The target is a DUF1798 family protein from Bacillus.

Target sequence: MDEQSNLWILTSELLKLVQQADEVYETVRSTGKEMDFYTEVKPFADKMKSLSDEWEAEAKKWLMSQKPKYIHKQQITATLENLQIIAVQAFFPKTSYSRFKQTVHSVEYVLNEVKRNVHDGESPKNVINDNES

Starting antibody Fv, with its heavy (HC) and light (LC) chains each numbered sequentially: VH: QVQLQQSGPRLVRPSQTLSLTCAISGDSIDAEFLVWSWIRQSPSRGLEWLGRTFFLDGLSNDYAVSVKSRITVNPDTSRNQFTLQLNSVTPEDTALYYCARSDILTLAFEIWGQGTLVTVSS VL: QSALTQPASVSGSPGQSITISCTGTSSDTNGLQYVSWYQQHPDKAPKVLLYEVNKRASGVSSRFSGSKSGNTASLTISGLQAEDQADYHCSSYDKTNPLVFGGGTKLTVL

Structure prediction before any mutation:
Amino acid sequence: MDEQSNLWILTSELLKLVQQADEVYETVRSTGKEMDFYTEVKPFADKMKSLSDEWEAEAKKWLMSQKPKYIHKQQITATLENLQIIAVQAFFPKTSYSRFKQTVHSVEYVLNEVKRNVHDGESPKNVINDNES
Amino acid sequence: QVQLQQSGPRLVRPSQTLSLTCAISGDSIDAEFLVWSWIRQSPSRGLEWLGRTFFLDGLSNDYAVSVKSRITVNPDTSRNQFTLQLNSVTPEDTALYYCARSDILTLAFEIWGQGTLVTVSS
Amino acid sequence: QSALTQPASVSGSPGQSITISCTGTSSDTNGLQYVSWYQQHPDKAPKVLLYEVNKRASGVSSRFSGSKSGNTASLTISGLQAEDQADYHCSSYDKTNPLVFGGGTKLTVL
Repeated sequence: MDEQSNLWILTSELLKLVQQADEVYETVRSTGKEMDFYTEVKPFADKMKSLSDEWEAEAKKWLMSQKPKYIHKQQITATLENLQIIAVQAFFPKTSYSRFKQTVHSVEYVLNEVKRNVHDGESPKNVINDNES
Repeated sequence: QVQLQQSGPRLVRPSQTLSLTCAISGDSIDAEFLVWSWIRQSPSRGLEWLGRTFFLDGLSNDYAVSVKSRITVNPDTSRNQFTLQLNSVTPEDTALYYCARSDILTLAFEIWGQGTLVTVSS
Repeated sequence: QSALTQPASVSGSPGQSITISCTGTSSDTNGLQYVSWYQQHPDKAPKVLLYEVNKRASGVSSRFSGSKSGNTASLTISGLQAEDQADYHCSSYDKTNPLVFGGGTKLTVL
């Protein structure tokens, strides 16, 4: 395709949405502001879902072809679920601070690992002989 | 399959409390994004949403303005069911009562209970 | 309460297309972006046909379609069949109540 793979682009866009959710949460928590679910929360959640569905499809194809050492299918699935949770819970002041931040960090860890491994050029690193760990 | 089974009395006297129960099978009442509602139907008012309960990092409830002062919807996670309590009923509360499951994101009531016709009269 | 307005009745002949309207306010109903449609046969609970204006629920025939323009959402039934005779309800998000229903439309198949 071009220099930036579609997976790299999607991963970068998801990281931006996660940061936006984190910023929303900080504001909501500090002010106690109640958000209208269907004019504030749902549009953001729908945007997250649309982008994360595309990301999942690309990430699963990438896992099958590149077989990175420290990223597994279960992490992709868990990240998808956590992205949806973040997109909604960020708007609620009652959301637990420690649990929300842990979820954000878990998602960011996986997204950054994908971005790093895709950014390193998508070349197969160890197609056959390095999967023995 | 997901099923909602309703129970409760069908005759209630004015000024008393209407209580109905909706038992859930095939889903957990505390599943994220699932929303459990009470809806009633009468010839004069059509379908009316009354209130809902759901878990989104804790328990949440919303109630229709028209009944907000008289209604409580309570989940019971141990029995996997939820209840409607409507206080101080009048004959205007005579209706066919449904429980229903929706998804908070779509607002679509995909699963309905069988309905319970409740008459409020002396 | 704050109601969605539907015609009380509509009719059509087998094979025709009919449209049922559902009108609300733009400020209270978010421009009807979250309209759902339900079919209800006598003595049965409502069954969801469409949600989010034009998305069909699982197993719903493509003869049922939805649209909106301004503050009016529309359910269109093409190729009308005898079993389409039922009551039809719209519902939407409402700023004052999270959920409201229209008054319902009785469809008669002639």

All structures and binding effects described here are computed, and none has been measured.

## Variant 1: HC L56W and LC Y34D

HC L56 rests against target V88 and F92. LC Y34 lies against target Y38 and K42 and hydrogen-bonds to the Y38 backbone. In the calculation, changing them to tryptophan and aspartate appears to compromise binding severely.

No reliable pose emerges, so the new contacts are unknown. Tryptophan may crowd its site, or aspartate may be a poor neighbour for an aromatic ring.

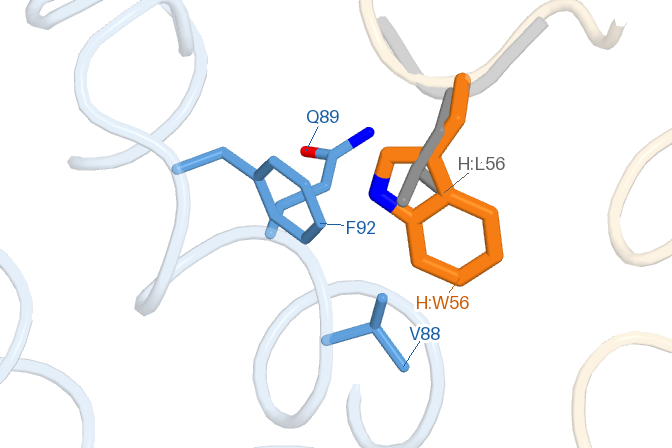
HC L56W is overlaid on the reference pose near target V88, Q89 and F92, with the old side chain gray, the new one orange and target residues blue. Dashes in these pictures mark polar contacts in a single prediction; the text counts only contacts that most of the models share.

## Variant 2: LC Y34N and LC E52W

LC Y34, beside target Y38 and K42, now becomes asparagine. Tryptophan replaces LC E52, which forms a salt bridge with target K42 but sits near the like-charged D46. Carrying both changes, the binder is predicted to be greatly impaired relative to the reference.

Again the complex cannot be modelled with confidence. Giving up both a packing surface and a salt bridge probably outweighs any relief of charge repulsion.

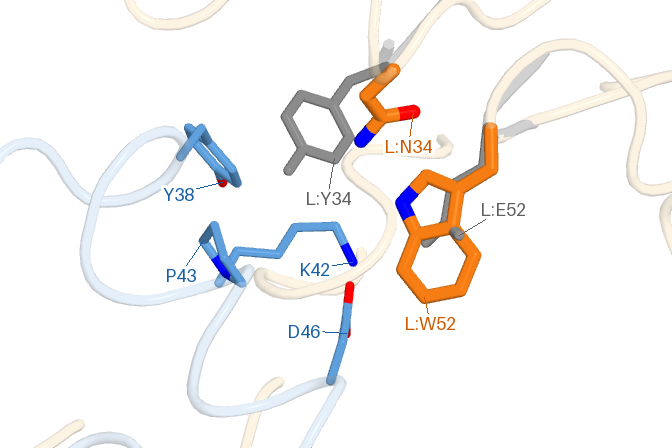
LC E52W and Y34N are overlaid on the reference pose near target Y38, K42 and D46.

## Variant 3: HC L105D and LC Y93W

HC L105 touches target F37 and hydrogen-bonds through its backbone to K42. LC Y93 contacts target D36 and Y38, with a hydrogen bond to D36. The computed result is a large regression from the reference.

There is no dependable structure to inspect. A carboxylate against a phenyl ring would be costly to desolvate, and tryptophan lacks the tyrosine hydroxyl, so either change could be responsible.

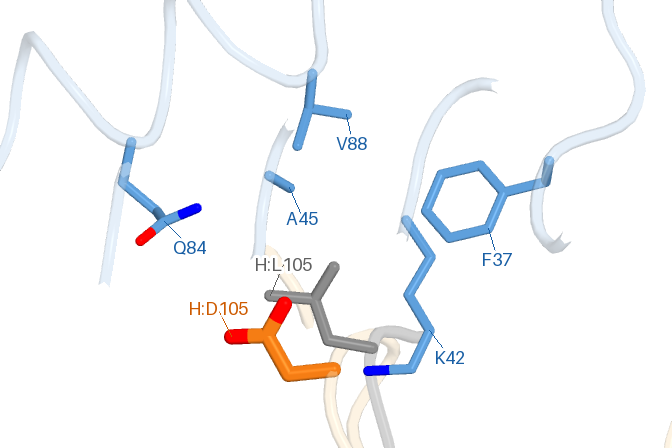
HC L105D is overlaid on the reference pose near target F37, K42, A45 and V88.

## Variant 4: HC F33L and LC Y34L

Two aromatic residues become leucine: HC F33, which touches target Q84 and V88, and LC Y34, the partner of target Y38 and K42. The pair is expected to make the binder far superior to the reference, and this variant becomes the new reference.

HC L33 contacts target I85 and V88, while HC L105 gains target A45. LC L34 keeps both neighbours without the hydrogen bond. The smaller hydrophobic side chains may let the surfaces fit more closely, although neither change can be credited alone.

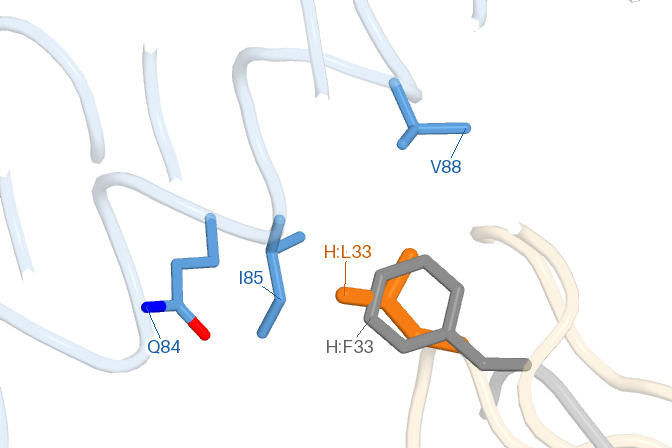
HC F33L is shown with target Q84, I85 and V88.

## Variant 5: HC E32Q

HC E32, which initially hydrogen-bonds to target Q89, only lies against I85 in the current reference. With glutamine here, the complex is predicted to form more readily, and the change is kept.

HC Q32 retains target I85 and restores the bond to Q89, while HC L105 adds target V88. An amide can both donate and accept hydrogen bonds, and it is probably easier than a charge to bury beside isoleucine.

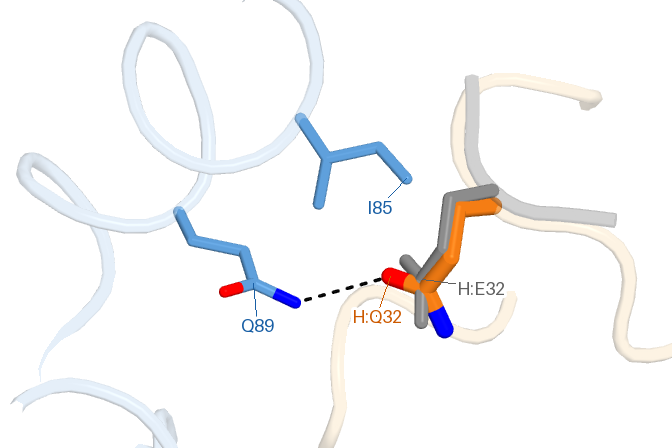
HC E32Q is shown with target I85 and Q89.

## Variant 6: HC F54Y and HC D57N

HC F54 grazes target F92. HC D57 touches target T95, hydrogen-bonds to the S96 backbone and forms a salt bridge with R99. In the model, the variant behaves as a badly compromised binder.

HC Y54 has no persistent contact, and HC N57 lies against target K94 and T95 without either polar interaction. Loss of the carboxylate is a likely cause, though the tyrosine may contribute.

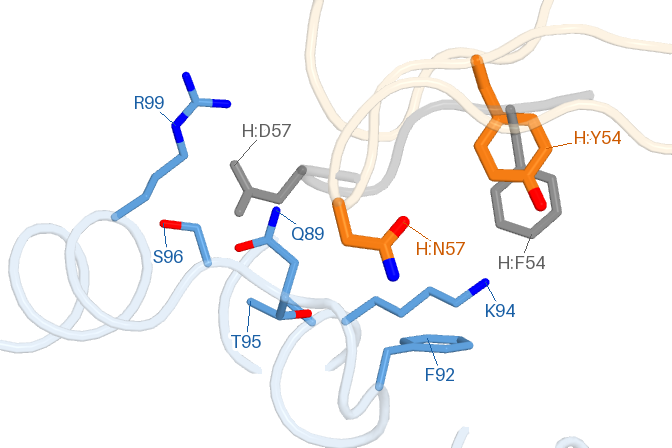
HC D57N and F54Y are shown with target F92, K94, T95, S96 and R99.

## Variant 7: HC A31R and LC Q33D

HC A31 makes no lasting contact with the target, whereas LC Q33 leans on target Y38. According to the calculation, these changes appear to weaken binding.

Neither new residue engages the target steadily, and the pose shifts, separating HC L33 from target I85. The shorter, charged aspartate may be unable to cover the target's Y38 ring, but an indirect effect of arginine remains possible.

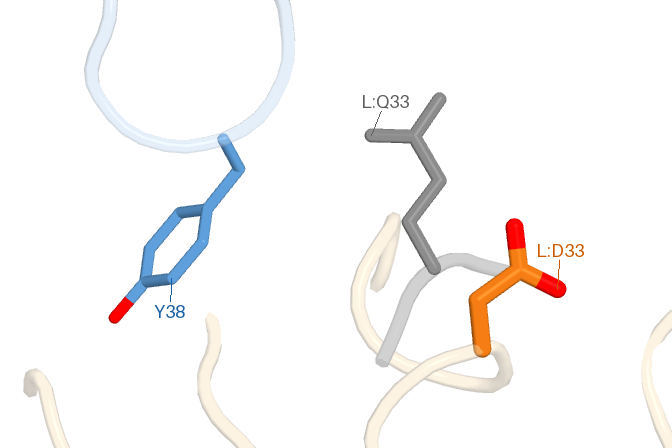
LC Q33D is shown with target Y38.

## Variant 8: HC L59W and HC S60N

The backbone of HC L59 hydrogen-bonds to target K94, and HC S60 has no regular partner. With both changes, the binder shows improved predicted binding and becomes the reference.

HC W59 only brushes target K94, as HC N60 does F92 and K94. Nearby, the HC L56 backbone gains a hydrogen bond to target T95. HC D57 gains one to target Q89 and now bonds to S96 backbone to backbone. The benefit may therefore be indirect, arising from the shape of CDR-H2.

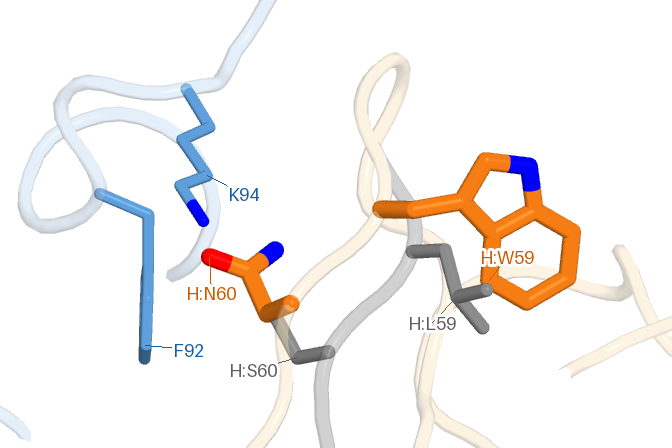
HC L59W and S60N are shown with target F92 and K94.

## Variant 9: HC G58I

HC G58 lies just within reach of target K94. Isoleucine leaves expected binding about on par with the reference and is not carried forward.

HC I58 settles against target K94, but the three hydrogen bonds just gained give way to earlier contacts of HC D57. These effects may cancel, or those particular bonds may matter little.

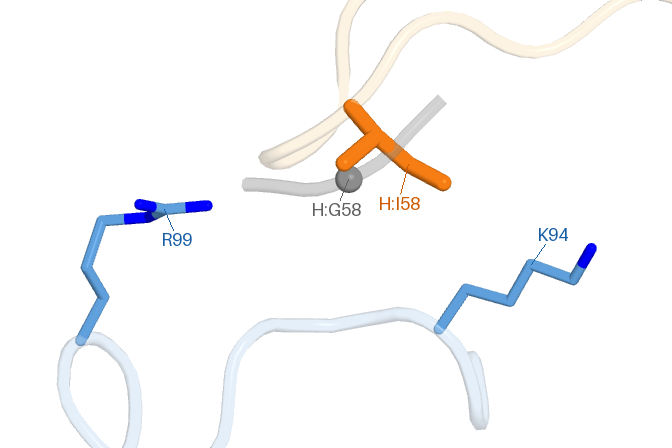
HC G58I is shown with target K94 and R99.

## Variant 10: HC L105W and LC Q33L

HC L105 sits among target F37, A45 and V88, with its backbone bonded to K42. LC Q33 touches target Y38. After both changes, the modelled complex forms far less readily.

LC L33 still meets target Y38. HC W105 keeps target A45 but exchanges its other partners for K49 and Q84. This suggests that the indole is too large for the site that leucine fills.

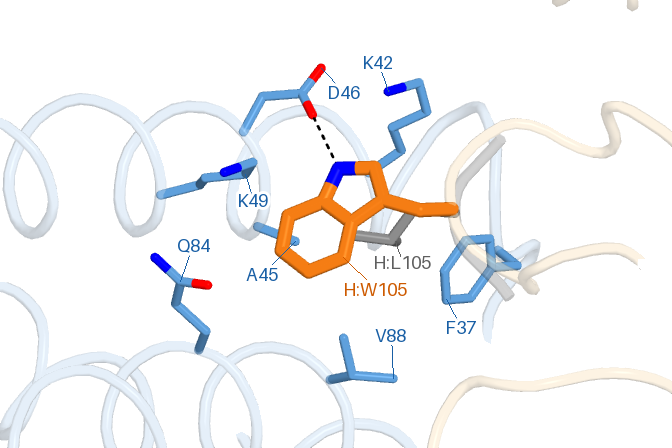
HC L105W is shown with target F37, K42, A45, K49, Q84 and V88.

## Variant 11: HC F54Y and HC L107F

HC F54 now rests on target F92, and HC L107 on target F37. The variant is predicted to behave as a weaker binder than the reference.

Both new residues keep these partners. Neighbouring hydrogen bonds rearrange, but much as they do with the roughly neutral HC G58I, so the contacts do not explain the decline.

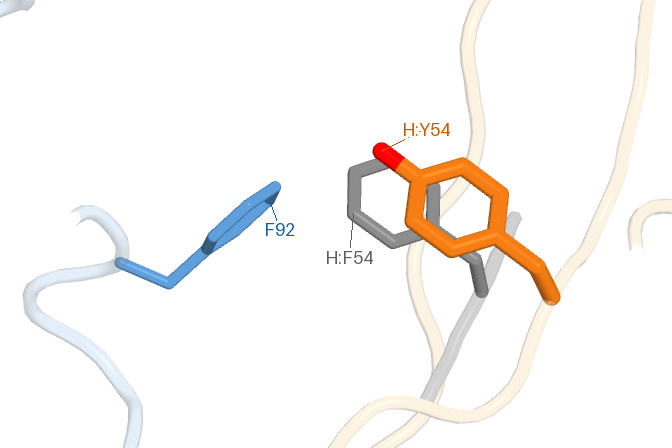
HC F54Y is shown with target F92.

## Variant 12: HC N60S and LC L34F

HC N60 lightly touches target F92 and K94, while LC L34 fits against target F37, Y38 and K42. As computed, the two changes appear to reduce binding sharply.

HC S60 keeps the same faint contacts. LC F34 loses target F37, and HC Q32 loses its bond to target Q89. A ring may fit LC position 34 less well than leucine, consistent with variant 4, but neither comparison isolates that position.

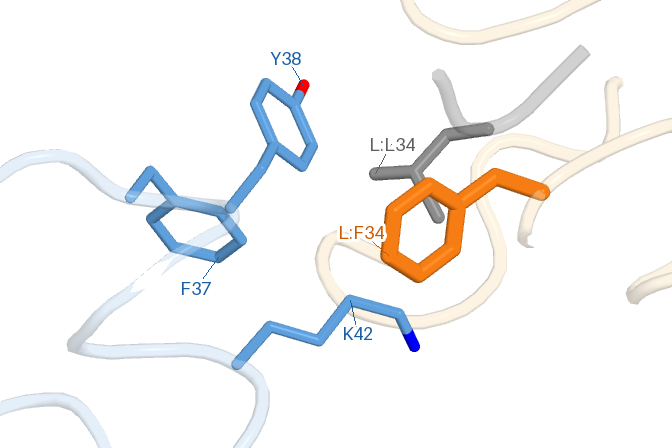
LC L34F is shown with target F37, Y38 and K42.

## Variant 13: HC D57E and HC I104V

HC D57 hydrogen-bonds to target Q89 and S96 and lies against R99. HC I104 contacts target V88. Carrying these two conservative changes, the binder is greatly impaired in predicted binding.

HC E57 bonds to target Q89 and forms a salt bridge with R99 but loses S96. HC V104 contacts target F37 and Y38 instead of V88, and HC F54 loses target F92. The longer acid may displace CDR-H2 despite its favourable charge, although valine may share the blame.

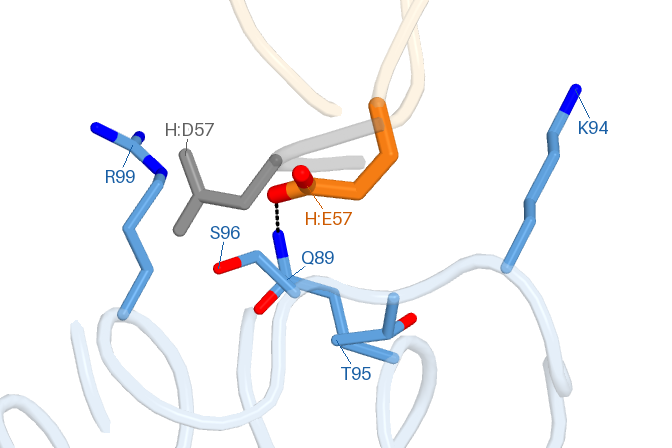
HC D57E is shown with target Q89, T95, S96 and R99.

## Variant 14: HC D57K and HC G58S

Lysine replaces HC D57 among target Q89, S96 and R99, and serine replaces HC G58 at the edge of target K94. The prediction is a steep regression from the reference.

HC K57 only skims target Q89, T95 and R99, and HC S58 finds no stable partner. Lysine is plausibly repelled by the arginine, and removing glycine may also restrict the loop.

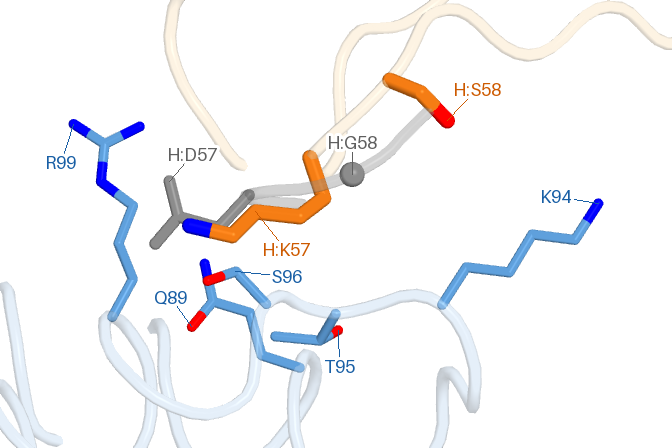
HC D57K and G58S are shown with target Q89, K94, T95, S96 and R99.

## Variant 15: HC D57S

Here HC D57, the partner of target Q89, S96 and R99, changes alone. Serine is expected to make the binder far inferior to the reference.

HC S57 hydrogen-bonds to target T95 but loses all three former partners, and packing by HC L33, F54 and L56 diminishes. This single change shows that the aspartate matters in the model. Together with the asparagine, glutamate and lysine variants, it suggests that both charge and length count.

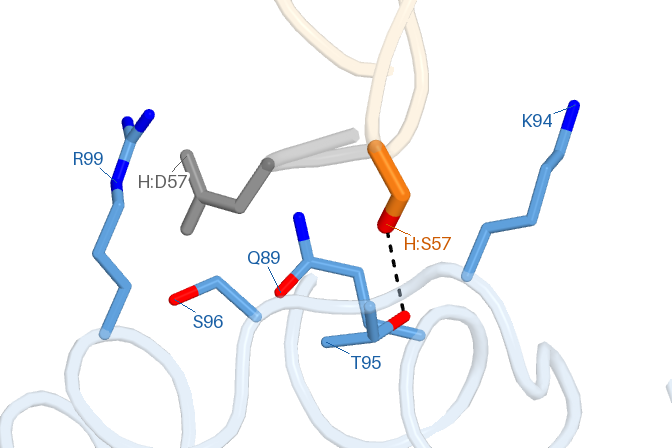
HC D57S is shown with target Q89, T95, S96 and R99.

## The final design and the target's preferences

The best design is variant 8, which carries HC E32Q, F33L, L59W and S60N together with LC Y34L. It is predicted to bind far better than the starting design, and its interface is modelled with confidence.

Final sequence: VH: QVQLQQSGPRLVRPSQTLSLTCAISGDSIDAQLLVWSWIRQSPSRGLEWLGRTFFLDGWNNDYAVSVKSRITVNPDTSRNQFTLQLNSVTPEDTALYYCARSDILTLAFEIWGQGTLVTVSS VL: QSALTQPASVSGSPGQSITISCTGTSSDTNGLQLVSWYQQHPDKAPKVLLYEVNKRASGVSSRFSGSKSGNTASLTISGLQAEDQADYHCSSYDKTNPLVFGGGTKLTVL

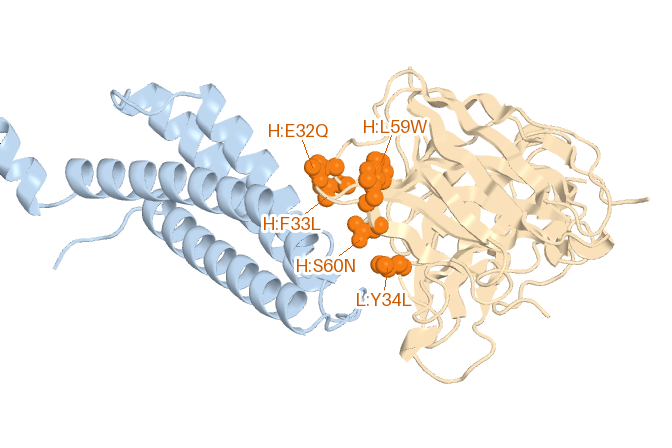
The final complex is shown with the target pale blue, the binder pale orange and the side chains that differ from the start as orange spheres.

The predictions favour medium-sized aliphatic side chains over the target's hydrophobic surface. HC L33 covers target I85 and V88, HC L56 covers V88 and F92, and HC I104, L105 and L107 together span F37, A45 and V88. LC L34 and Y93 lie against target F37 and Y38, while HC F54 meets target F92.

At the polar sites, they favour a neutral amide at HC 32 for target Q89 and aspartate at HC 57 among target Q89, S96 and R99. They also support retaining LC E52 opposite target K42. HC W59 and N60 help as a pair, probably by shaping their loop.

The clearest change to avoid is replacing HC D57. The predictions also discourage tryptophan at HC 56, HC 105 or LC 52, a ring or a short polar residue at LC 34, and aspartate at HC 105 or LC 33, although each of these cautions rests on paired changes.